Substitutions in a minibinder against a DUF2188 domain-containing protein

The binder covers a patch of strands and adjoining loops, hydrophobic in the middle and edged with arginines, on a DUF2188 domain-containing protein from the Terrabacteria group. It is 86 residues long and meets this surface with its first and third helices.

Target sequence: MGMLRVMSRRGDDRVTWDGQKAQAGDAEATAAVREAERIFAQERAKGATAFRVETGKPLQRIDQFDATAEQIVMVPRVVGG

Starting binder sequence: SEEEKKEFIKVADKIARFAIELLDARENGESLDEIKEEFREFLEENKDILNYYLYRAYYDGEELDEEIKEYINIVVYGLWLLKNIQ

This is the structural model for those sequences.
């Protein structure tokens, strides 16, 4: 399962997808990937930064949505800082 | 220096993981107390490198490496979360 976590001042919003089913062509899983990609693009347009988060590996800064990721975390641009 | 940048990036990585733990625990209705205490201890242990880069971001932010600016975003978010999450 992949997850997109969009962090905000209200906590986080989470969107999940089944990467294996999407790769196999499952329509529902493919739609979930497309929705996550749409949200990623929307948050990037707002200036959010994105990191790929994998168990046992350092955070990796990313510029593009990656459906193979275990988790993607998006962090809002800092205000007042 | 490059050594200081690598240290900050490792600290920022850990702060991100604390933030994820806090958000997961809140969503699951779990206690935040132990995570907050560990997070505070981690911040105290690393306060010099954190204060240095946060101070630089406020006063000299345009001179900072673009990569560092992106990690500063997650550090600032994590600090805000620690103070405000219930």
């Amino acid at each position: 399962m992949g997850m997109l976590r969009v962090m905000s001042r209200r906590g986080d919003d989470r969107v999940t997808w089944d990467g294996q089913k999407a790769q196999a062509g499952d329509a529902e899983a493919t739609a979930a990937v497309r929705e996550a990609e749409r949200i990623f693009a929307q948050e990037r347009a707002k200036g959010a930064t994105a990191f790929r988060v994998e168990t046992g590996k350092p955070l990796q800064r990313i510029d593009q949505f990656d459906a193979t990721a275990e988790q993607i975390v998006m962090v809002p641009r800092v205000v007042g800082g | 220096s490059e050594e200081e940048k690598k240290e900050f990036i490792k600290v920022a990585d850990k702060i991100a993981r604390f933030a994820i733990e806090l958000l997961d625990a809140r969503e699951n209705g779990e206690s935040l107390d132990e995570i907050k205490e560990e997070f505070r201890e981690f911040l105290e242990e690393n306060k010099d490198i954190l204060n240095y880069y946060l101070y630089r971001a406020y006063y000299d932010g345009e001179e900072l490496d673009e990569e560092i600016k992106e990690y500063i975003n997650i550090v600032v978010y994590g600090l805000w979360l620690l103070k405000n999450i219930q």

All structures and outcomes here are computed, and none is confirmed by experiment. Each variant is made from the current lead, the best design so far, beginning with the starting binder. Target residues are always labelled as such; all others belong to the binder.

1. Swapped into the starting design, alanine in place of Glu27 and aspartate in place of Trp80 impair predicted binding. Ala27 hardly reaches target Arg14, where the glutamate rested, and Asp80 trades the indole's packing against target Arg9 for a salt bridge. The new charge pair may not repay the lost packing, though either substitution could be responsible.

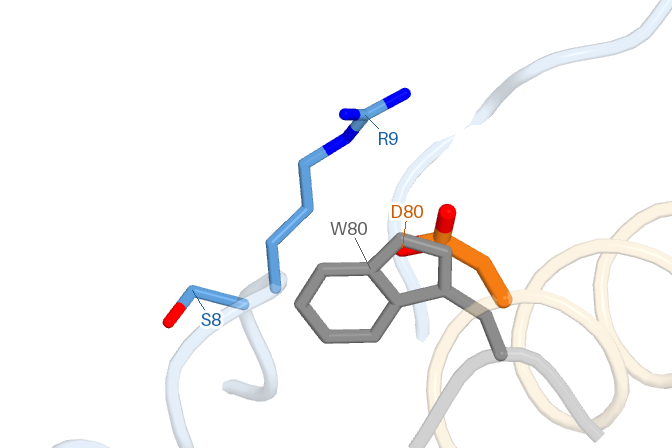
Aspartate in place of Trp80 beside target Ser8 and Arg9, with the old side chain gray, the new one orange and target residues blue. Here and below, any dashes link polar atoms that lie close in one sampled model; some don't hold up in repeat predictions, and the text doesn't count them.

2. Put simply, methionine in place of Trp80 is predicted to make the binder stick less tightly. Both side chains lie against target Arg9, but the flat indole may suit the guanidinium group better in this design.

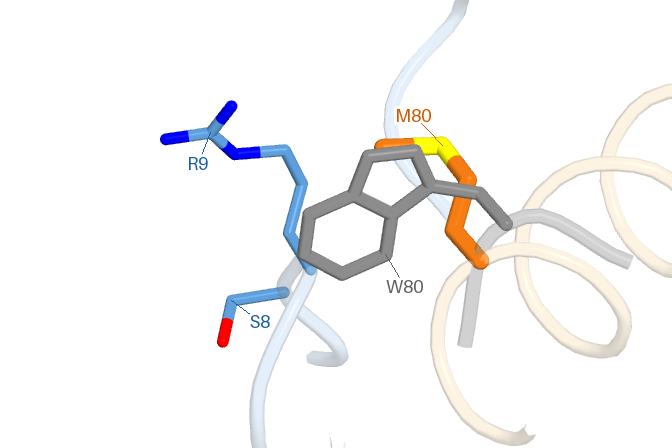
Methionine in place of Trp80, with target Ser8 and Arg9.

3. Relative to the current lead, phenylalanine in place of Ile72 makes the modelled interaction neither stronger nor weaker. The isoleucine only grazes target Val78 and the ring finds no lasting contact, so little seems to be at stake.

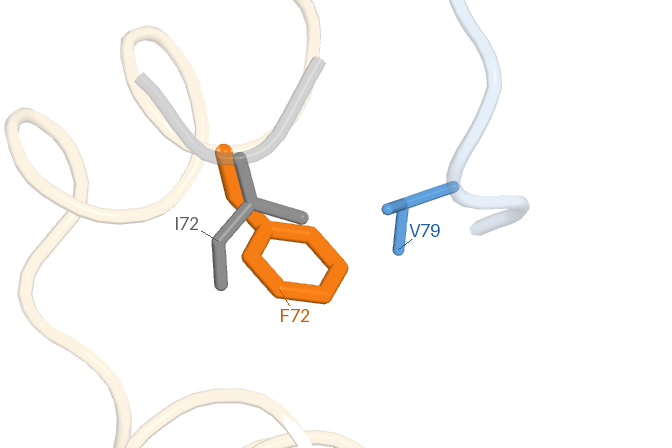
Phenylalanine in place of Ile72, with target Val79.

4. Carrying threonine in place of Ile74 and asparagine in place of Tyr77, the binder is greatly impaired in predicted binding. In the lead, Ile74 covers target Phe51 and Val75, while Tyr77 lies against target Met7, Ser8, Val75 and Pro76 and hydrogen-bonds to the backbone of target Ser8 and Gly11. The variant cannot be placed reliably, perhaps because two smaller, polar side chains serve this hydrophobic patch poorly.

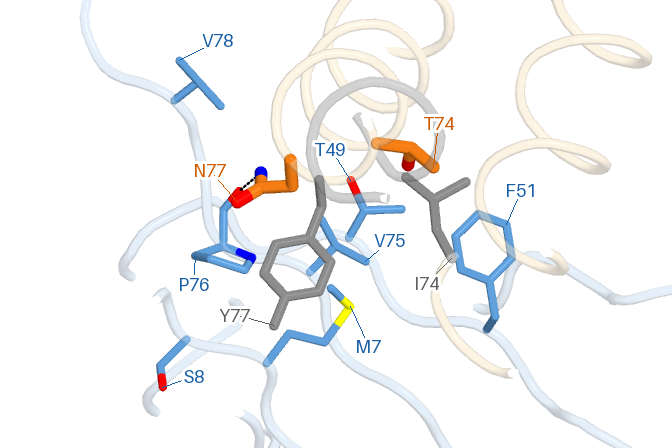
Threonine in place of Ile74 and asparagine in place of Tyr77, with target Met7, Phe51, Val75 and Pro76.

5. Introduced into the current lead, glutamate in place of Arg26 and asparagine in place of Tyr58 leave computed binding about the same. Arg26's hydrogen bond to the backbone of target Arg10 disappears and seems dispensable. Position 58, on the second helix, makes no consistent target contact with either side chain.

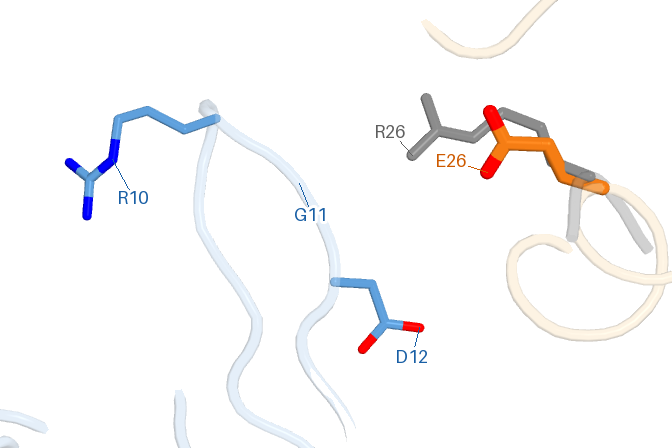
Glutamate in place of Arg26, with target Arg10, Gly11 and Asp12.

6. Valine in place of Tyr77 is predicted to make the binder stick more tightly. It gives up the tyrosine's hydrogen bonds but still meets target Met7, Val75 and Pro76, while Lys69 and Ile72 now reach target Val79. A compact hydrophobic group may let the third helix settle better against the target. This variant becomes the current lead.

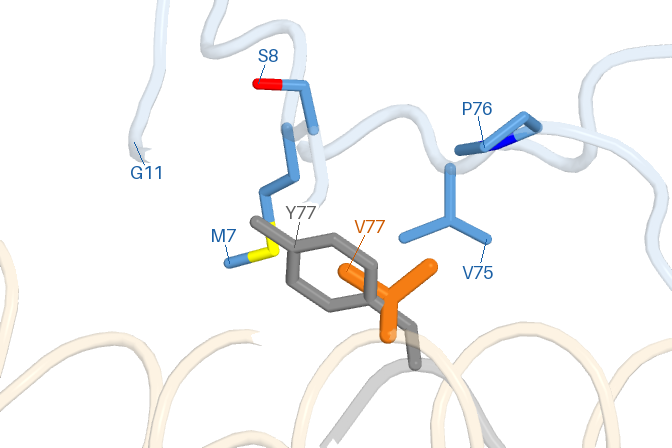
Valine in place of Tyr77, with target Met7, Ser8, Gly11, Val75 and Pro76.

7. Relative to the new lead, aspartate in place of Asn73 and methionine in place of Val77 make the predicted interaction weaker. Asp73 exchanges a hydrogen bond to target Thr49 for a salt bridge with target Arg77, and Met77 gains target Ser8 but loses target Val75. This pair alone cannot show which change is costly.

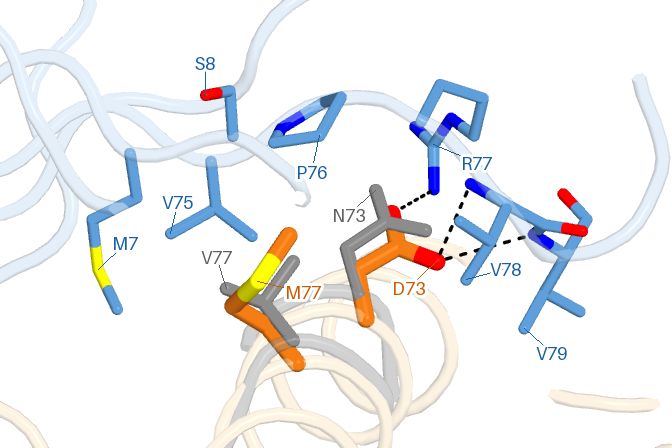
Aspartate in place of Asn73 and methionine in place of Val77, with target Met7, Ser8, Val75 and Arg77.

8. Carrying methionine in place of Asp24 and serine in place of Asn73, the binder falls far behind the lead in modelled binding. Asp24's salt bridge to target Arg5 goes, although Glu27 picks up that arginine. Ser73 holds target Val78 but drops the asparagine's contacts with target Thr49, Arg77 and Val79. Both losses plausibly contribute.

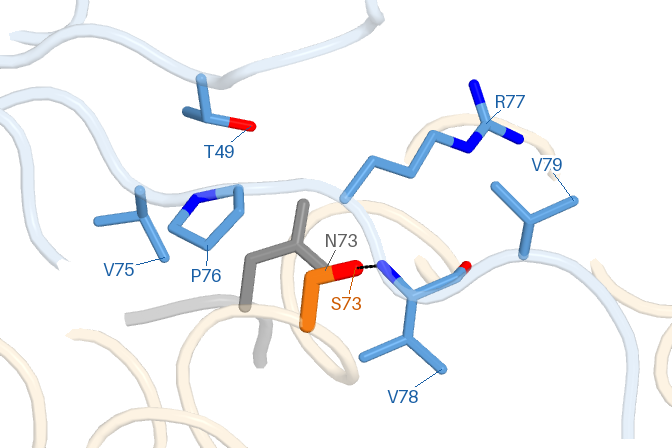
Serine in place of Asn73, with target Thr49, Arg77, Val78 and Val79.

9. Swapped into the current lead, methionine in place of Trp80 does not appreciably alter predicted binding. Methionine keeps target Arg9 but loses the indole's contact with target Val78. Leu81 and Asn84 now also engage that arginine, which may offset the cost seen in variant 2.

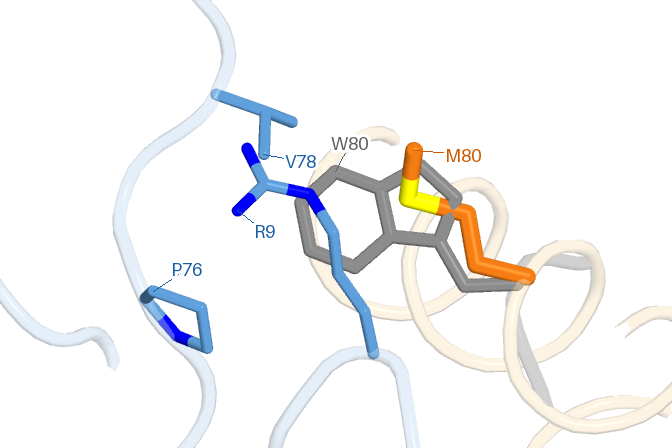
Methionine in place of Trp80, with target Arg9, Pro76 and Val78.

10. With aspartate in place of Asn73 and tyrosine in place of Val77, the binder is expected to stick less tightly. Tyrosine recovers its hydrogen bonds to target Ser8 and Gly11 but lacks valine's packing against target Val75 and Pro76. Asp73 again trades the bond to target Thr49 for a salt bridge. The added polar contacts apparently fail to compensate.

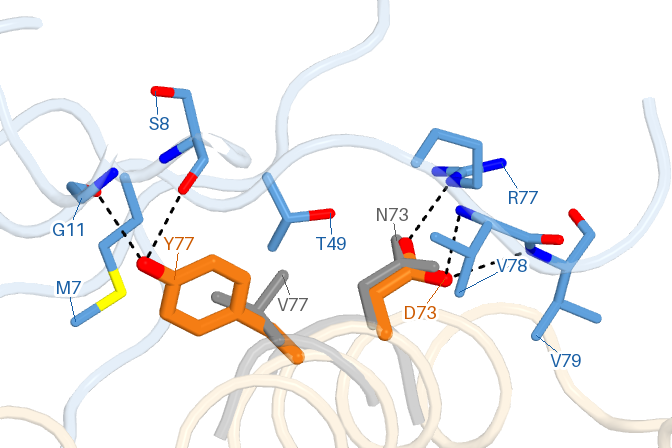
Aspartate in place of Asn73 and tyrosine in place of Val77, with target Ser8, Gly11, Thr49 and Arg77.

11. Relative to the current lead, threonine in place of Asp24 and valine in place of Glu70 make the computed interaction weaker. These positions lose their salt bridges to target Arg5 and Arg61, respectively. Val70 rests against target Thr49 and Phe51, and Glu27 pairs with target Arg5, but this seems insufficient, perhaps because Glu27 also approaches the like-charged target Asp12.

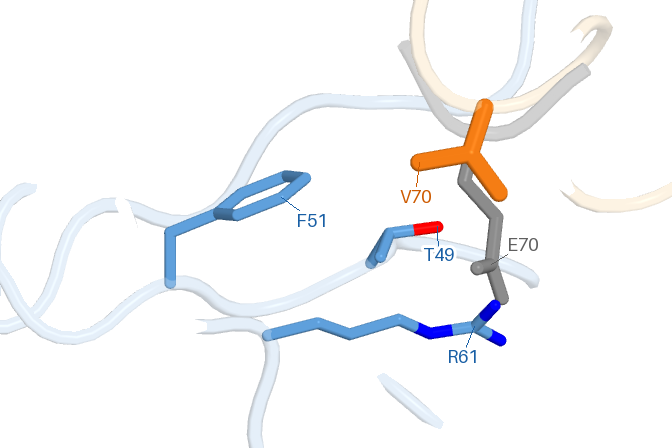
Valine in place of Glu70, with target Thr49, Phe51 and Arg61.

12. Carrying valine in place of Glu70 and methionine in place of Ile74, the binder is essentially unchanged in predicted binding. The salt bridge to target Arg61 goes again, but both new side chains touch target Phe51, and Met74 reaches target Leu59 instead of target Val75. Hydrophobic packing may stand in for the charge pair.

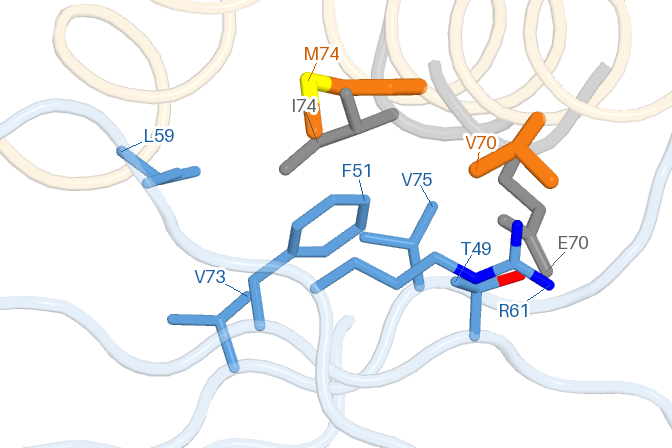
Valine in place of Glu70 and methionine in place of Ile74, with target Phe51, Leu59, Arg61 and Val75.

13. Introduced into the current lead, isoleucine in place of Val76 impairs modelled binding. Either residue sits against target Val78, so the local contact does not explain the result. Elsewhere, Asn73 loses target Thr49 and Ala16 loses target Leu59, suggesting that the extra carbon may shift the binder.

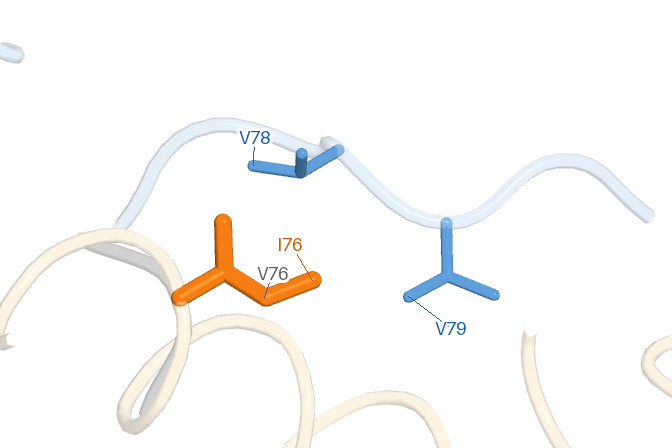
Isoleucine in place of Val76, with target Val78 and Val79.

14. Put simply, methionine in place of Val77 is predicted to leave the binder sticking much as before. It keeps target Met7, Val75 and Pro76 and adds target Ser8, so a flexible hydrophobic chain seems to fit too. The loss in variant 7 therefore probably involves Asp73, alone or in combination.

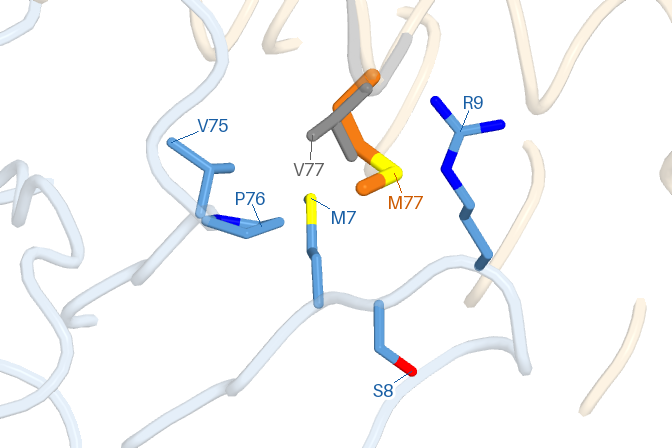
Methionine in place of Val77, with target Met7, Ser8, Val75 and Pro76.

15. Relative to the current lead, alanine in place of Val77 makes the predicted interaction weaker. Alanine retains target Val75 but falls short of target Met7 and Pro76, probably leaving the site underfilled.

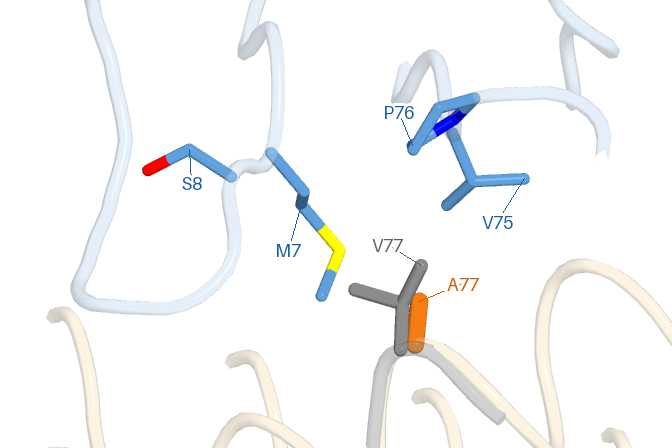
Alanine in place of Val77, with target Met7, Ser8, Val75 and Pro76.

16. Carrying leucine in place of Ala16 and aspartate in place of Asn73, the binder is improved in computed binding. Leu16 keeps target Leu59 and extends to target Val73. Asp73 loses the hydrogen bond to target Thr49, retains those to the backbone of target Val78 and Val79, and joins Glu66 in pairing with target Arg77. The earlier Asp73 variants fare worse, which hints at a benefit from leucine, but neither substitution is tested alone. Both pass into the current lead.

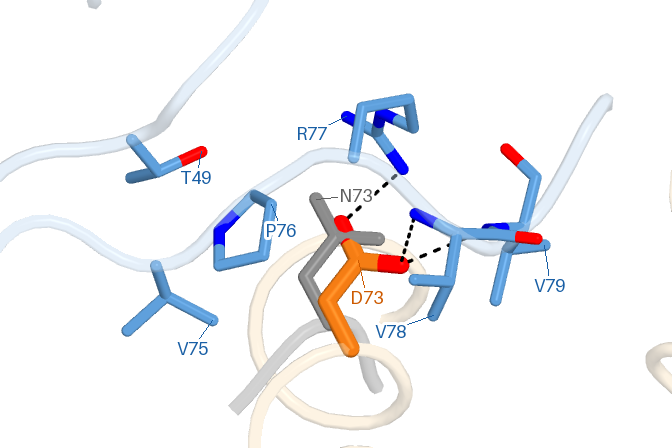
Aspartate in place of Asn73, with target Thr49, Arg77, Val78 and Val79.

17. Swapped into this lead, methionine in place of Trp80 leaves predicted binding about level. Methionine takes over the packing against target Arg9. Leu81 gains target Arg9 and Arg10, and Asn84 bonds to the target backbone there, possibly compensating as in variant 9.

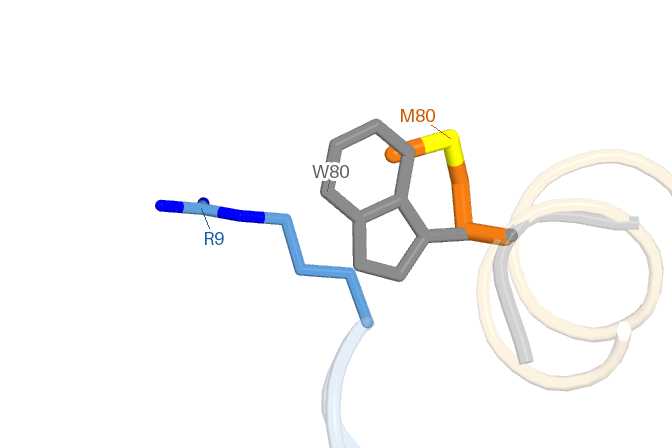
Methionine in place of Trp80, with target Arg9.

18. With serine in place of Glu27, the binder is expected to stick about as tightly as before. A hydrogen bond replaces the glutamate's packing and salt bridge with target Arg14. Asp24 now pairs with that arginine, which may cover the loss.

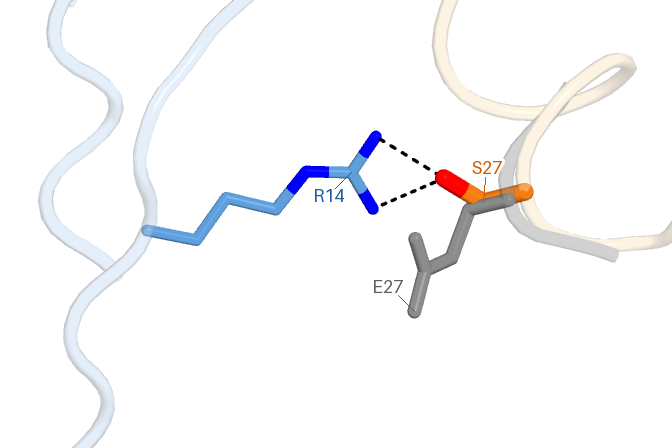
Serine in place of Glu27, with target Arg14.

19. Relative to the current lead, serine in place of Ala19 makes the modelled interaction neither stronger nor weaker. Both small side chains merely brush target Met7, so the added hydroxyl appears to matter little.

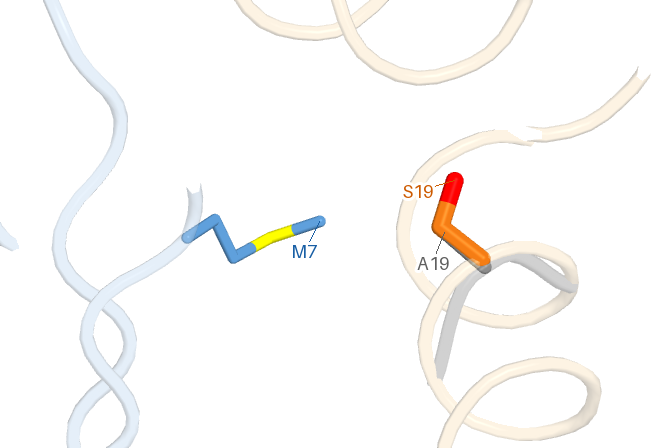
Serine in place of Ala19, with target Met7.

The best design overall is variant 16, carrying leucine in place of Ala16, aspartate in place of Asn73 and valine in place of Tyr77. It is predicted to bind far better than the starting design, and its interface is modelled with confidence.

Final binder sequence: SEEEKKEFIKVADKILRFAIELLDARENGESLDEIKEEFREFLEENKDILNYYLYRAYYDGEELDEEIKEYIDIVVVGLWLLKNIQ

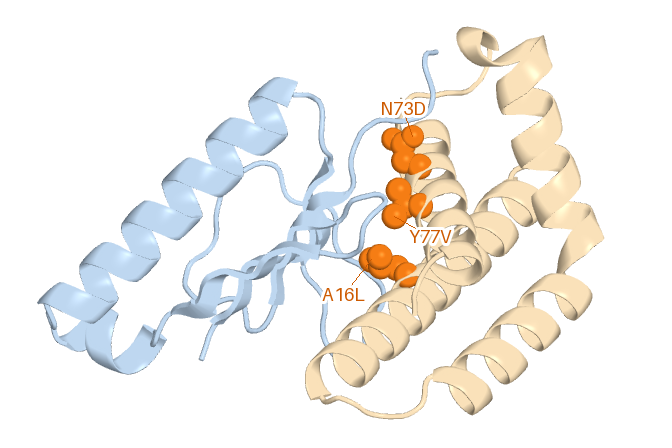
The whole final complex, with the target pale blue, the binder pale orange and side chains that differ from the start as orange spheres.

Against this target, the predictions favor a closely fitted hydrophobic center: Leu16 on target Leu59 and Val73, Ile20 on target Val53, Leu23 on target Met7, and Tyr71 and Ile74 on target Phe51. Position 77 does best with valine or methionine, ahead of bulky tyrosine or small alanine, and position 76 prefers valine to isoleucine. Position 80 suits tryptophan against target Arg9, with methionine matching it in the leads that carry Val77.

Around that center, the favored design sets acidic side chains against arginines: Asp24 with target Arg5, Glu27 with target Arg14, Glu70 with target Arg61, and Glu66 and Asp73 with target Arg77. Not every pair is needed, since serine serves at 27, as does valine at 70 alongside Met74. At 73, both asparagine and aspartate hold the backbone of target Val78 and Val79, and the charge has no demonstrated benefit of its own. On the evidence of paired substitutions only, the predictions argue against removing Asp24, shortening position 73 to serine, or making positions 74 and 77 small and polar.